# Minibinder design review: Zinc finger SWIM domain-containing 7

The target is Zinc finger SWIM domain-containing 7, from rosids.

Target sequence, possibly a single domain: MTASHLVAESVWKTIESTHSVNEEQLSILHFLFGKNFERATRIVDQRGVKKISGEPSGRFVFQCKHQLAARLAGSLGACIEVKVSDEQLAVLLSEL

Starting minibinder: SPSASGPPSPRLAKLAKKALKRLFEILRRIEENGPDEDAIEELKRFLKRAFPGNARIQRPLEGLGPSEEDYREFWDEFEKALNA

A model of the two together, with the target as the first chain:
């Protein structure tokens, strides 16, 4: 909630703008989030984050319980994208 | 997903594990020995690579020197610049 949170947000935004991540950025995120970040990298590598998008609205949800993994995959554009109707998206959201 | 064949090997976790100690070791060196010129230069290079092409951090990085006062004041100025 302090200074480290501000640095983390800037790292996320940098990854989002470049759609890539380097060793220095990974080192910062690992320094801040520890083993939770290690788990997030494995989830993303294993294609464990889905982005479910409704049509025609374009609204979406990440299907992943691991918040860091969802953030990392979303920042990199490394999600499995699944398109459904807006009606199907509403059903999925009601079941969460 | 892209039209390329399936996802690459698990590179992110390997890179993260390789990267794990770099920042930690730089900071530990400064904590144990004080901010020497070599450690400060290494930290500058690290931060420039973490935020590539970010012009907002140039001024705080230029003000980062091998003194306890500069090092202590640096992080606040750096974070302000990142969030400007």
């Amino acid at each position: 909630m302090t200074a480290s949170h501000l640095v983390a947000e800037s790292v996320w935004k940098t990854i989002e703008s470049t759609h890539s991540v380097n060793e220095e950025q990974l080192s910062i995120l690992h320094f801040l989030f520890g083993k939770n970040f290690e788990r997030a990298t494995r989830i993303v590598d294993q294609r464990g984050v889905k982005k479910i998008s409704g049509e025609p609205s374009g609204r979406f949800v990440f299907q992943c319980k691991h918040q860091l993994a969802a953030r990392l995959a979303g920042s990199l554009g490394a999600c499995i994208e699944v398109k459904v109707s807006d009606e199907q998206l509403a059903v999925l959201l009601s079941e969460l | 997903s892209p039209s390329a064949s399936g996802p690459p090997s698990p590179r992110l976790a390997k890179l993260a594990k390789k990267a794990l100690k770099r920042l930690f070791e730089i900071l530990r060196r400064i904590e144990e020995n004080g901010p020497d010129e070599d450690a400060i230069e290494e930290l500058k290079r690290f931060l420039k690579r973490a935020f590539p092409g970010n012009a907002r951090i140039q001024r705080p990085l230029e003000g980062l020197g091998p003194s306890e006062e500069d090092y202590r004041e640096f992080w606040d100025e750096f974070e302000k610049a990142l969030n400007a």

All structures and effects described here are computed predictions, and none has been measured.

1. The first variant makes the change S1->N at the binder's N-terminus, where the serine has no lasting contact with the target. Predicted binding is essentially unchanged, so the starting design remains the current lead. N1 is also unengaged, and a contact appearing between binder L15 and target E23 brings no evident benefit.

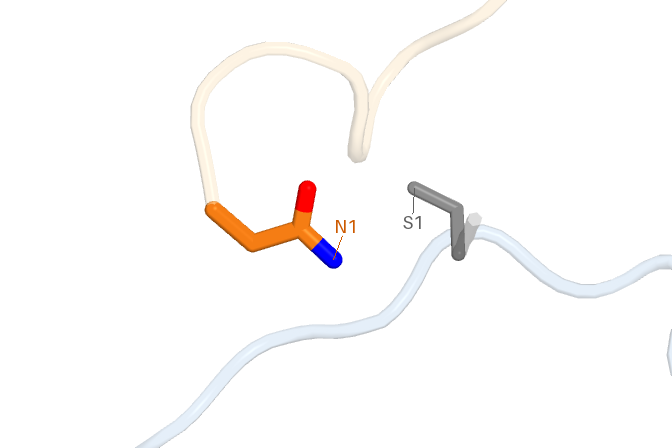
S1->N, with no target residue near enough to draw; close-ups show old side chains in gray, new ones in orange and target residues in blue. These views use one predicted model apiece and draw its polar contacts as dashes; the description keeps to bonds found in a majority of the models.

2. F24->R in helix 1 is paired with E79->F in helix 4. Binder F24 rests against target F31, and E79 against target A3 and V7. The pair is expected to enhance affinity and becomes the current lead. Both new residues keep those partners, while binder P52 gains contact with target T14. Phenylalanine plausibly suits the nonpolar A3 and V7 better than a carboxylate does, and arginine can still lie against an aromatic ring, but neither change can be credited alone.

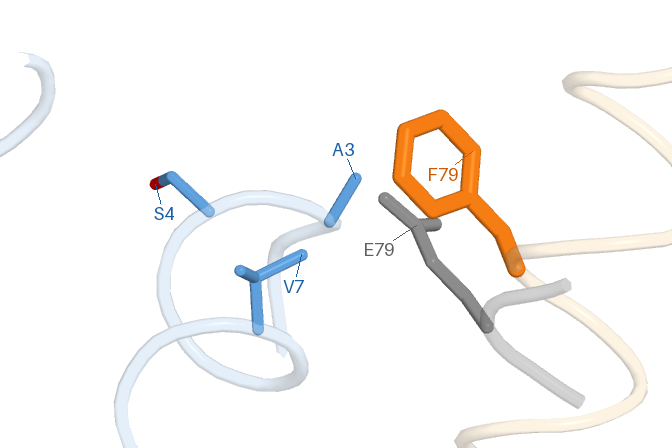
E79->F beside target A3, S4 and V7.

3. A13->R replaces a helix 1 alanine whose backbone hydrogen-bonds to target D45. Predicted binding is weaker, and the alanine stays. R13 preserves the hydrogen bond but presses against target R42, so repulsion between the positive charges is the likely cost.

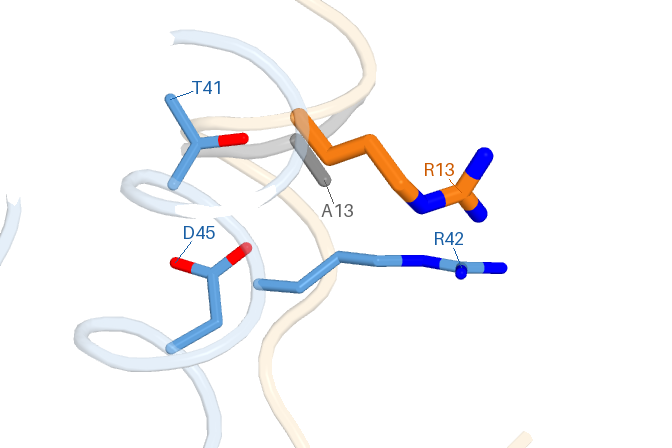
A13->R with target T41, R42 and D45.

4. S1->N and G6->L alter two residues of the binder's N-terminal loop, neither in steady contact with the target. The combination is computed to be unfavorable and is dropped. Neither new side chain engages the target, so the contacts leave this result unexplained.

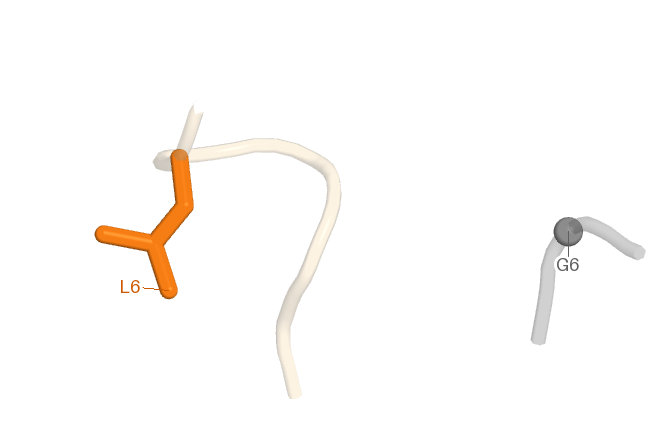
G6->L, with no target residue close enough to show.

5. L20->K changes a helix 1 leucine that lies against target H30 and forms a backbone hydrogen bond with it. Predicted binding is stronger, making this variant the current lead. K20 still touches H30, without the hydrogen bond, and adds a salt bridge to target E38. Lysine probably fits because its hydrocarbon stem stands in for leucine while its charged tip reaches the acid.

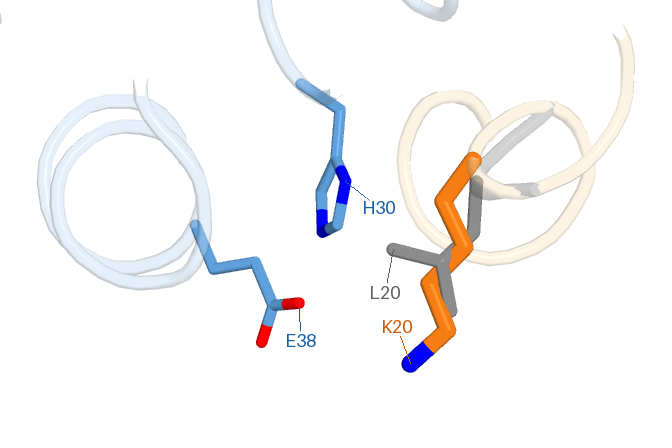
L20->K with target H30 and E38.

6. A4->V enlarges a binder loop residue with no regular partner on the target. Expected affinity stays about level, and the current lead stands. V4 forms a main-chain hydrogen bond with the backbone of target V21, binder L15 meets target E23 and L26, and binder A16 also meets L26. Additional contacts evidently need not improve the prediction.

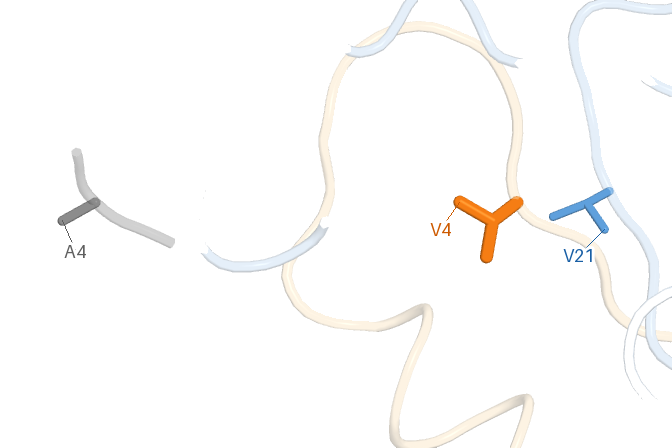
A4->V near target V21.

7. S3->P and G6->L come together in the same loop, where neither original residue holds on to the target. The variant is computed to be neutral and is not kept. P3 stays free, L6 only grazes target R47, and binder A16 meets target L26. The loop probably buries too little surface to matter here.

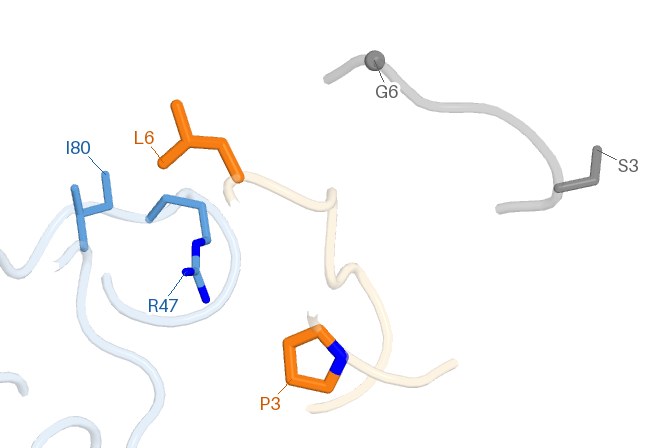
G6->L and S3->P, with target R47 and I80.

8. R11->S shortens a helix 1 residue joined to target D45 by a backbone hydrogen bond. Predicted binding hardly moves, and R11 is retained. S11 makes only glancing contact with D45. Binder L12 and A13 also bond to that aspartate, which may make the link from position 11 dispensable.

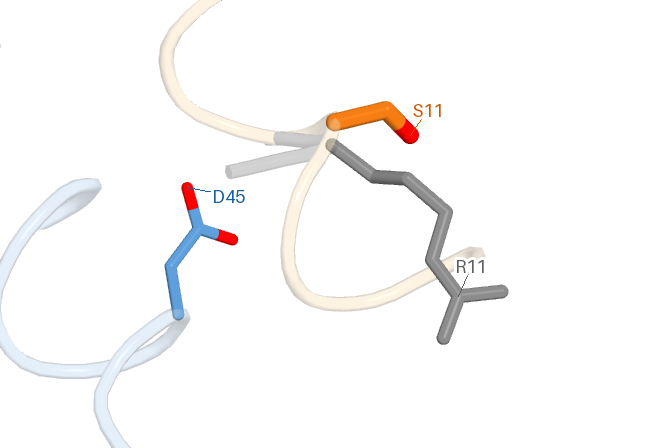
R11->S beside target D45.

9. K20->G is combined with F46->V. Binder K20 contacts target H30 and pairs with E38, while F46 in helix 2 covers target E24, S27 and I28. These changes are expected to reduce affinity and are discarded. G20 has no salt bridge and merely brushes target S27 and H30, and V46 reaches only E24. Binder R22 and F51 lose packing against target E24 and I28 respectively, although binder A13, A16 and A19 gain contacts. The lost charge pair, thinner packing and glycine's tendency to loosen helices could all contribute.

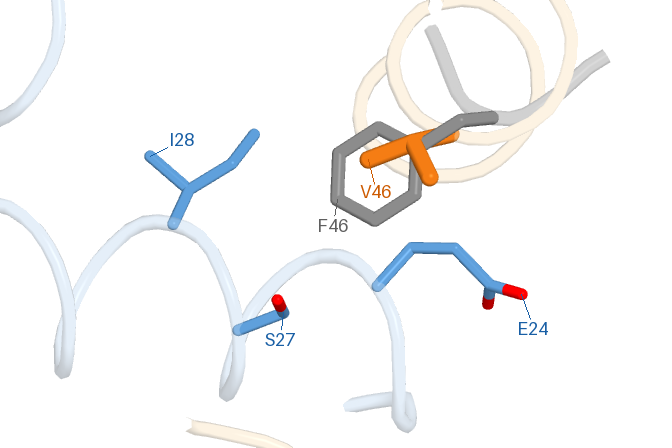
F46->V with target E24, S27 and I28.

10. L23->H replaces a helix 1 leucine nestled against target I28 and F31, with its backbone hydrogen-bonded to target S27. The change is computed to be unfavorable, so leucine stays. H23 hydrogen-bonds to S27 and touches F31 but gives up I28, and binder L82 loses target V7. A polar ring is probably a poorer match for this hydrophobic patch.

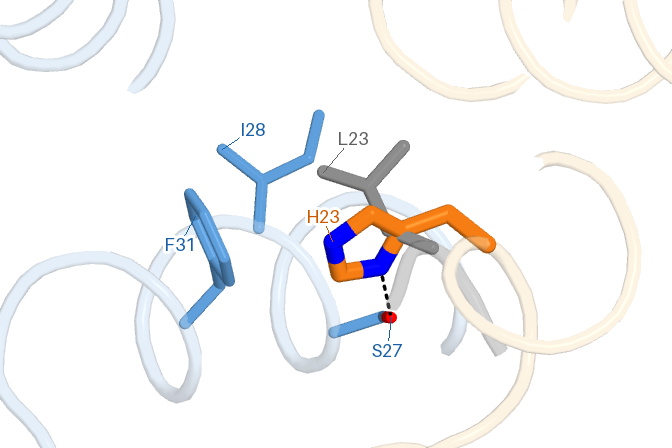
L23->H among target S27, I28 and F31.

11. L15->I alters a helix 1 residue that only skims target E23 and L26. Little change in affinity is expected, and the current lead is kept. I15 sits more firmly against both, and binder A16 contacts target L26. This looks like an edge position where either isomer serves.

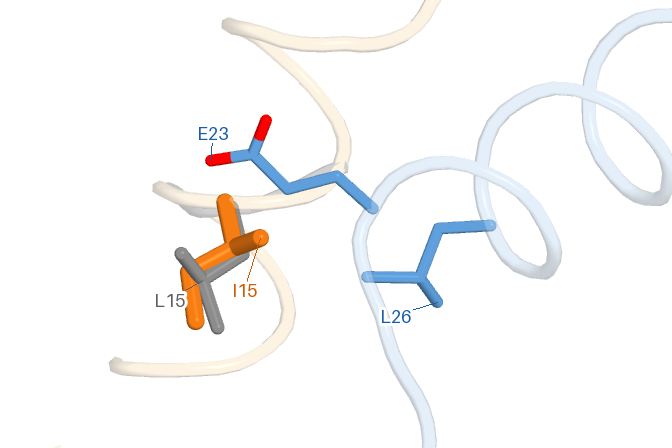
L15->I next to target E23 and L26.

12. R11->S returns alongside G53->Q. Binder R11 has its backbone hydrogen bond to target D45, while the loop residue G53 has no stable partner. Predicted binding matches the current lead, and neither change is adopted. S11 again just brushes D45 and Q53 stays unengaged, supporting the view that the arginine is optional.

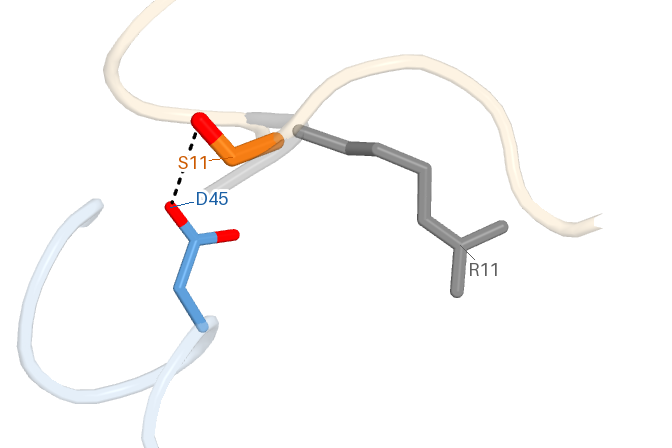
R11->S in this paired variant, with target D45.

13. P8->Q replaces a binder loop proline in marginal contact with target R47. The computed effect is negligible, so P8 remains. Q8 finds no steady partner, suggesting that the original contact contributes little.

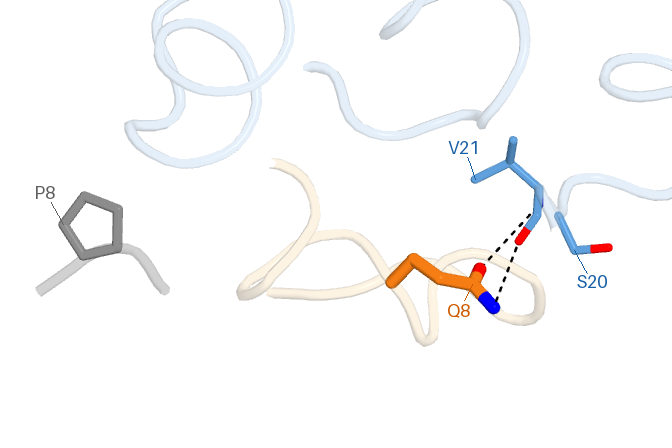
P8->Q near target S20 and V21.

14. R22->F changes a helix 1 arginine that lies against target E24 and forms a salt bridge with it. Predicted binding is about the same, and the current lead holds. F22 rests on target E23 instead and makes a backbone hydrogen bond to S27. Either these contacts compensate or the salt bridge is worth little.

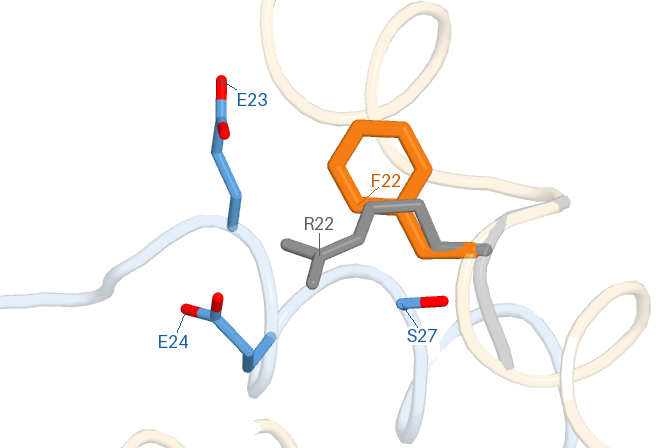
R22->F with target E23, E24 and S27.

15. R22->N puts a short polar residue in place of that same partner of target E24. The change is computed to be neutral and is not carried forward. N22 has only a backbone hydrogen bond to target S27. Binder L12 trades target L76 for L72, and binder A16 meets target L26. With two dissimilar replacements tolerated, this salt bridge appears nonessential.

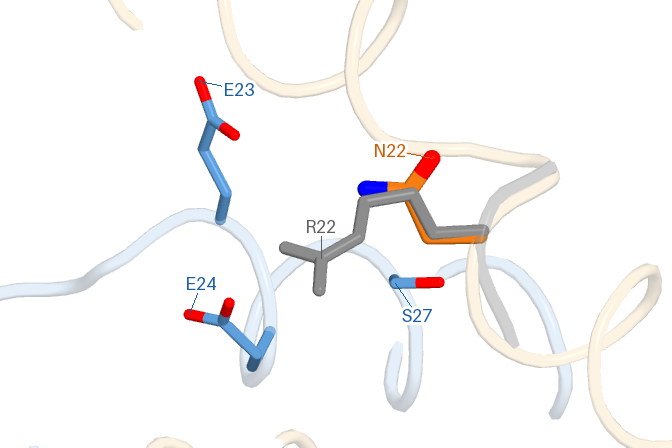
R22->N with target E23, E24 and S27.

16. R49->M replaces a helix 2 arginine that contacts target E24, forms a salt bridge with it and has a backbone hydrogen bond to target N22. No appreciable shift in affinity is expected, and R49 stays. M49 keeps everything but the salt bridge, while binder A13 and A16 pick up target R42 and L26 respectively. Packing and backbone placement may matter more here than charge.

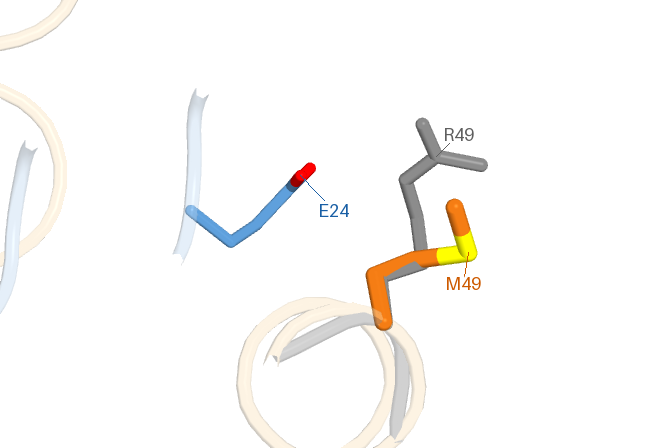
R49->M against target E24.

17. A19->K and K20->N change neighbors in helix 1. Binder A19 touches target E23 and bonds through its backbone to S27, while K20 engages target H30 and E38. Predicted binding is weaker, and both changes are set aside. K19 keeps the alanine's contacts without forming a salt bridge to E23. N20 hydrogen-bonds to H30 but loses E38. The missing charge pair is a plausible cause, though a cost from K19 cannot be excluded.

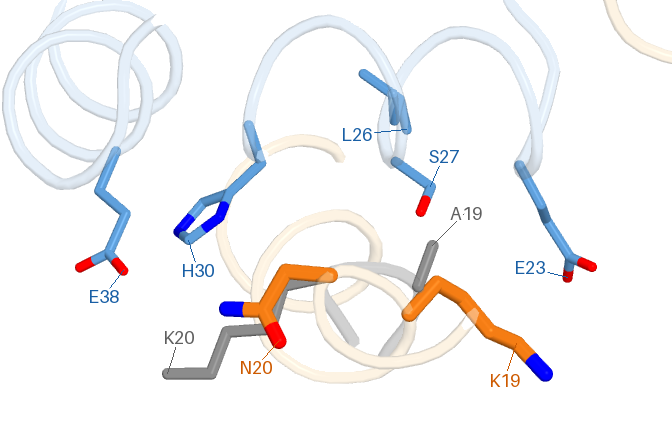
K20->N and A19->K with target E23, L26, S27, H30 and E38.

18. S1->N and A4->V are combined at binder loop positions that lack persistent target contacts. Expected affinity is essentially unaltered, leaving the current lead in place. Binder A16 meets target L26, but neither new residue engages. The earlier bond between binder V4 and target V21 does not recur, which suggests a loosely positioned loop.

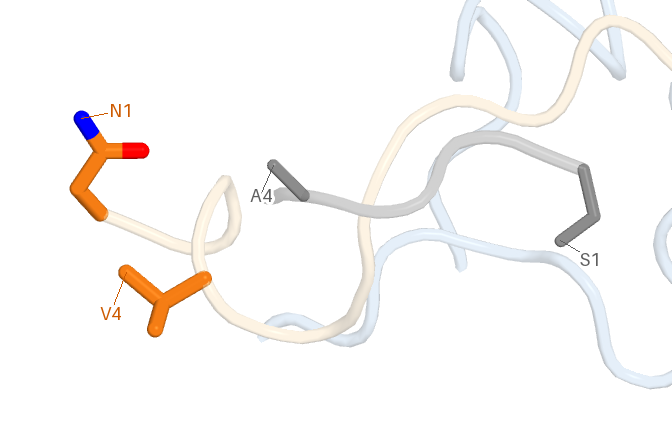
A4->V and S1->N, with no target residue within drawing range.

19. K20->E accompanies F46->Y. Binder K20 spans target H30 and E38, and F46 lies across target E24, S27 and I28. The variant is expected to reduce affinity sharply and is rejected. E20 keeps H30 but loses the salt bridge, while Y46 hydrogen-bonds to S27 and leaves I28. Binder R22 loses target E24 and binder L23 loses its bond to S27, despite added packing by binder L12 and A19. An acid near target E38 and a hydroxyl intruding on a packed surface may both hurt, but their shares cannot be separated.

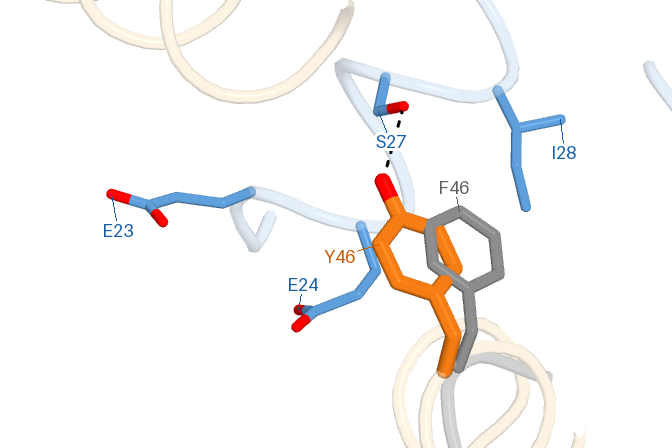
F46->Y with target E23, E24, S27 and I28.

The best design overall is variant 5, which carries L20->K, F24->R and E79->F and has a confidently predicted interface.

Final sequence: SPSASGPPSPRLAKLAKKAKKRLREILRRIEENGPDEDAIEELKRFLKRAFPGNARIQRPLEGLGPSEEDYREFWDEFFKALNA

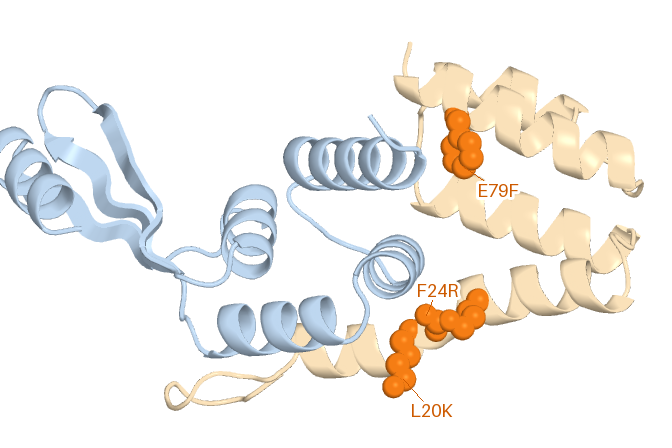
The final complex, with the target in pale blue, the binder in pale orange and side chains that differ from the start as orange spheres.

The predictions favor a binder that covers the target's nonpolar patches and matches the charges beside them. The clearest preferences are for lysine at binder position 20, reaching past target H30 to E38, and for leucine at 23, against target I28 and F31. Phenylalanine at 46 also seems worth keeping, although both replacements come with changes at 20. Binder F79 over target A3 and V7, and R24 against target F31, are supported as a pair. Binder L12, L27 and F51 supply further hydrophobic contacts but are untested.

The predictions disfavor arginine at binder position 13 beside target R42, histidine at 23, and combinations that give up the salt bridge to target E38, most of all K20->E with F46->Y. Binder positions 11, 15, 22 and 49 each tolerate the replacements tried, and either salt bridge to target E24 can be spared on its own. No change tried in the N-terminal loop improves predicted binding.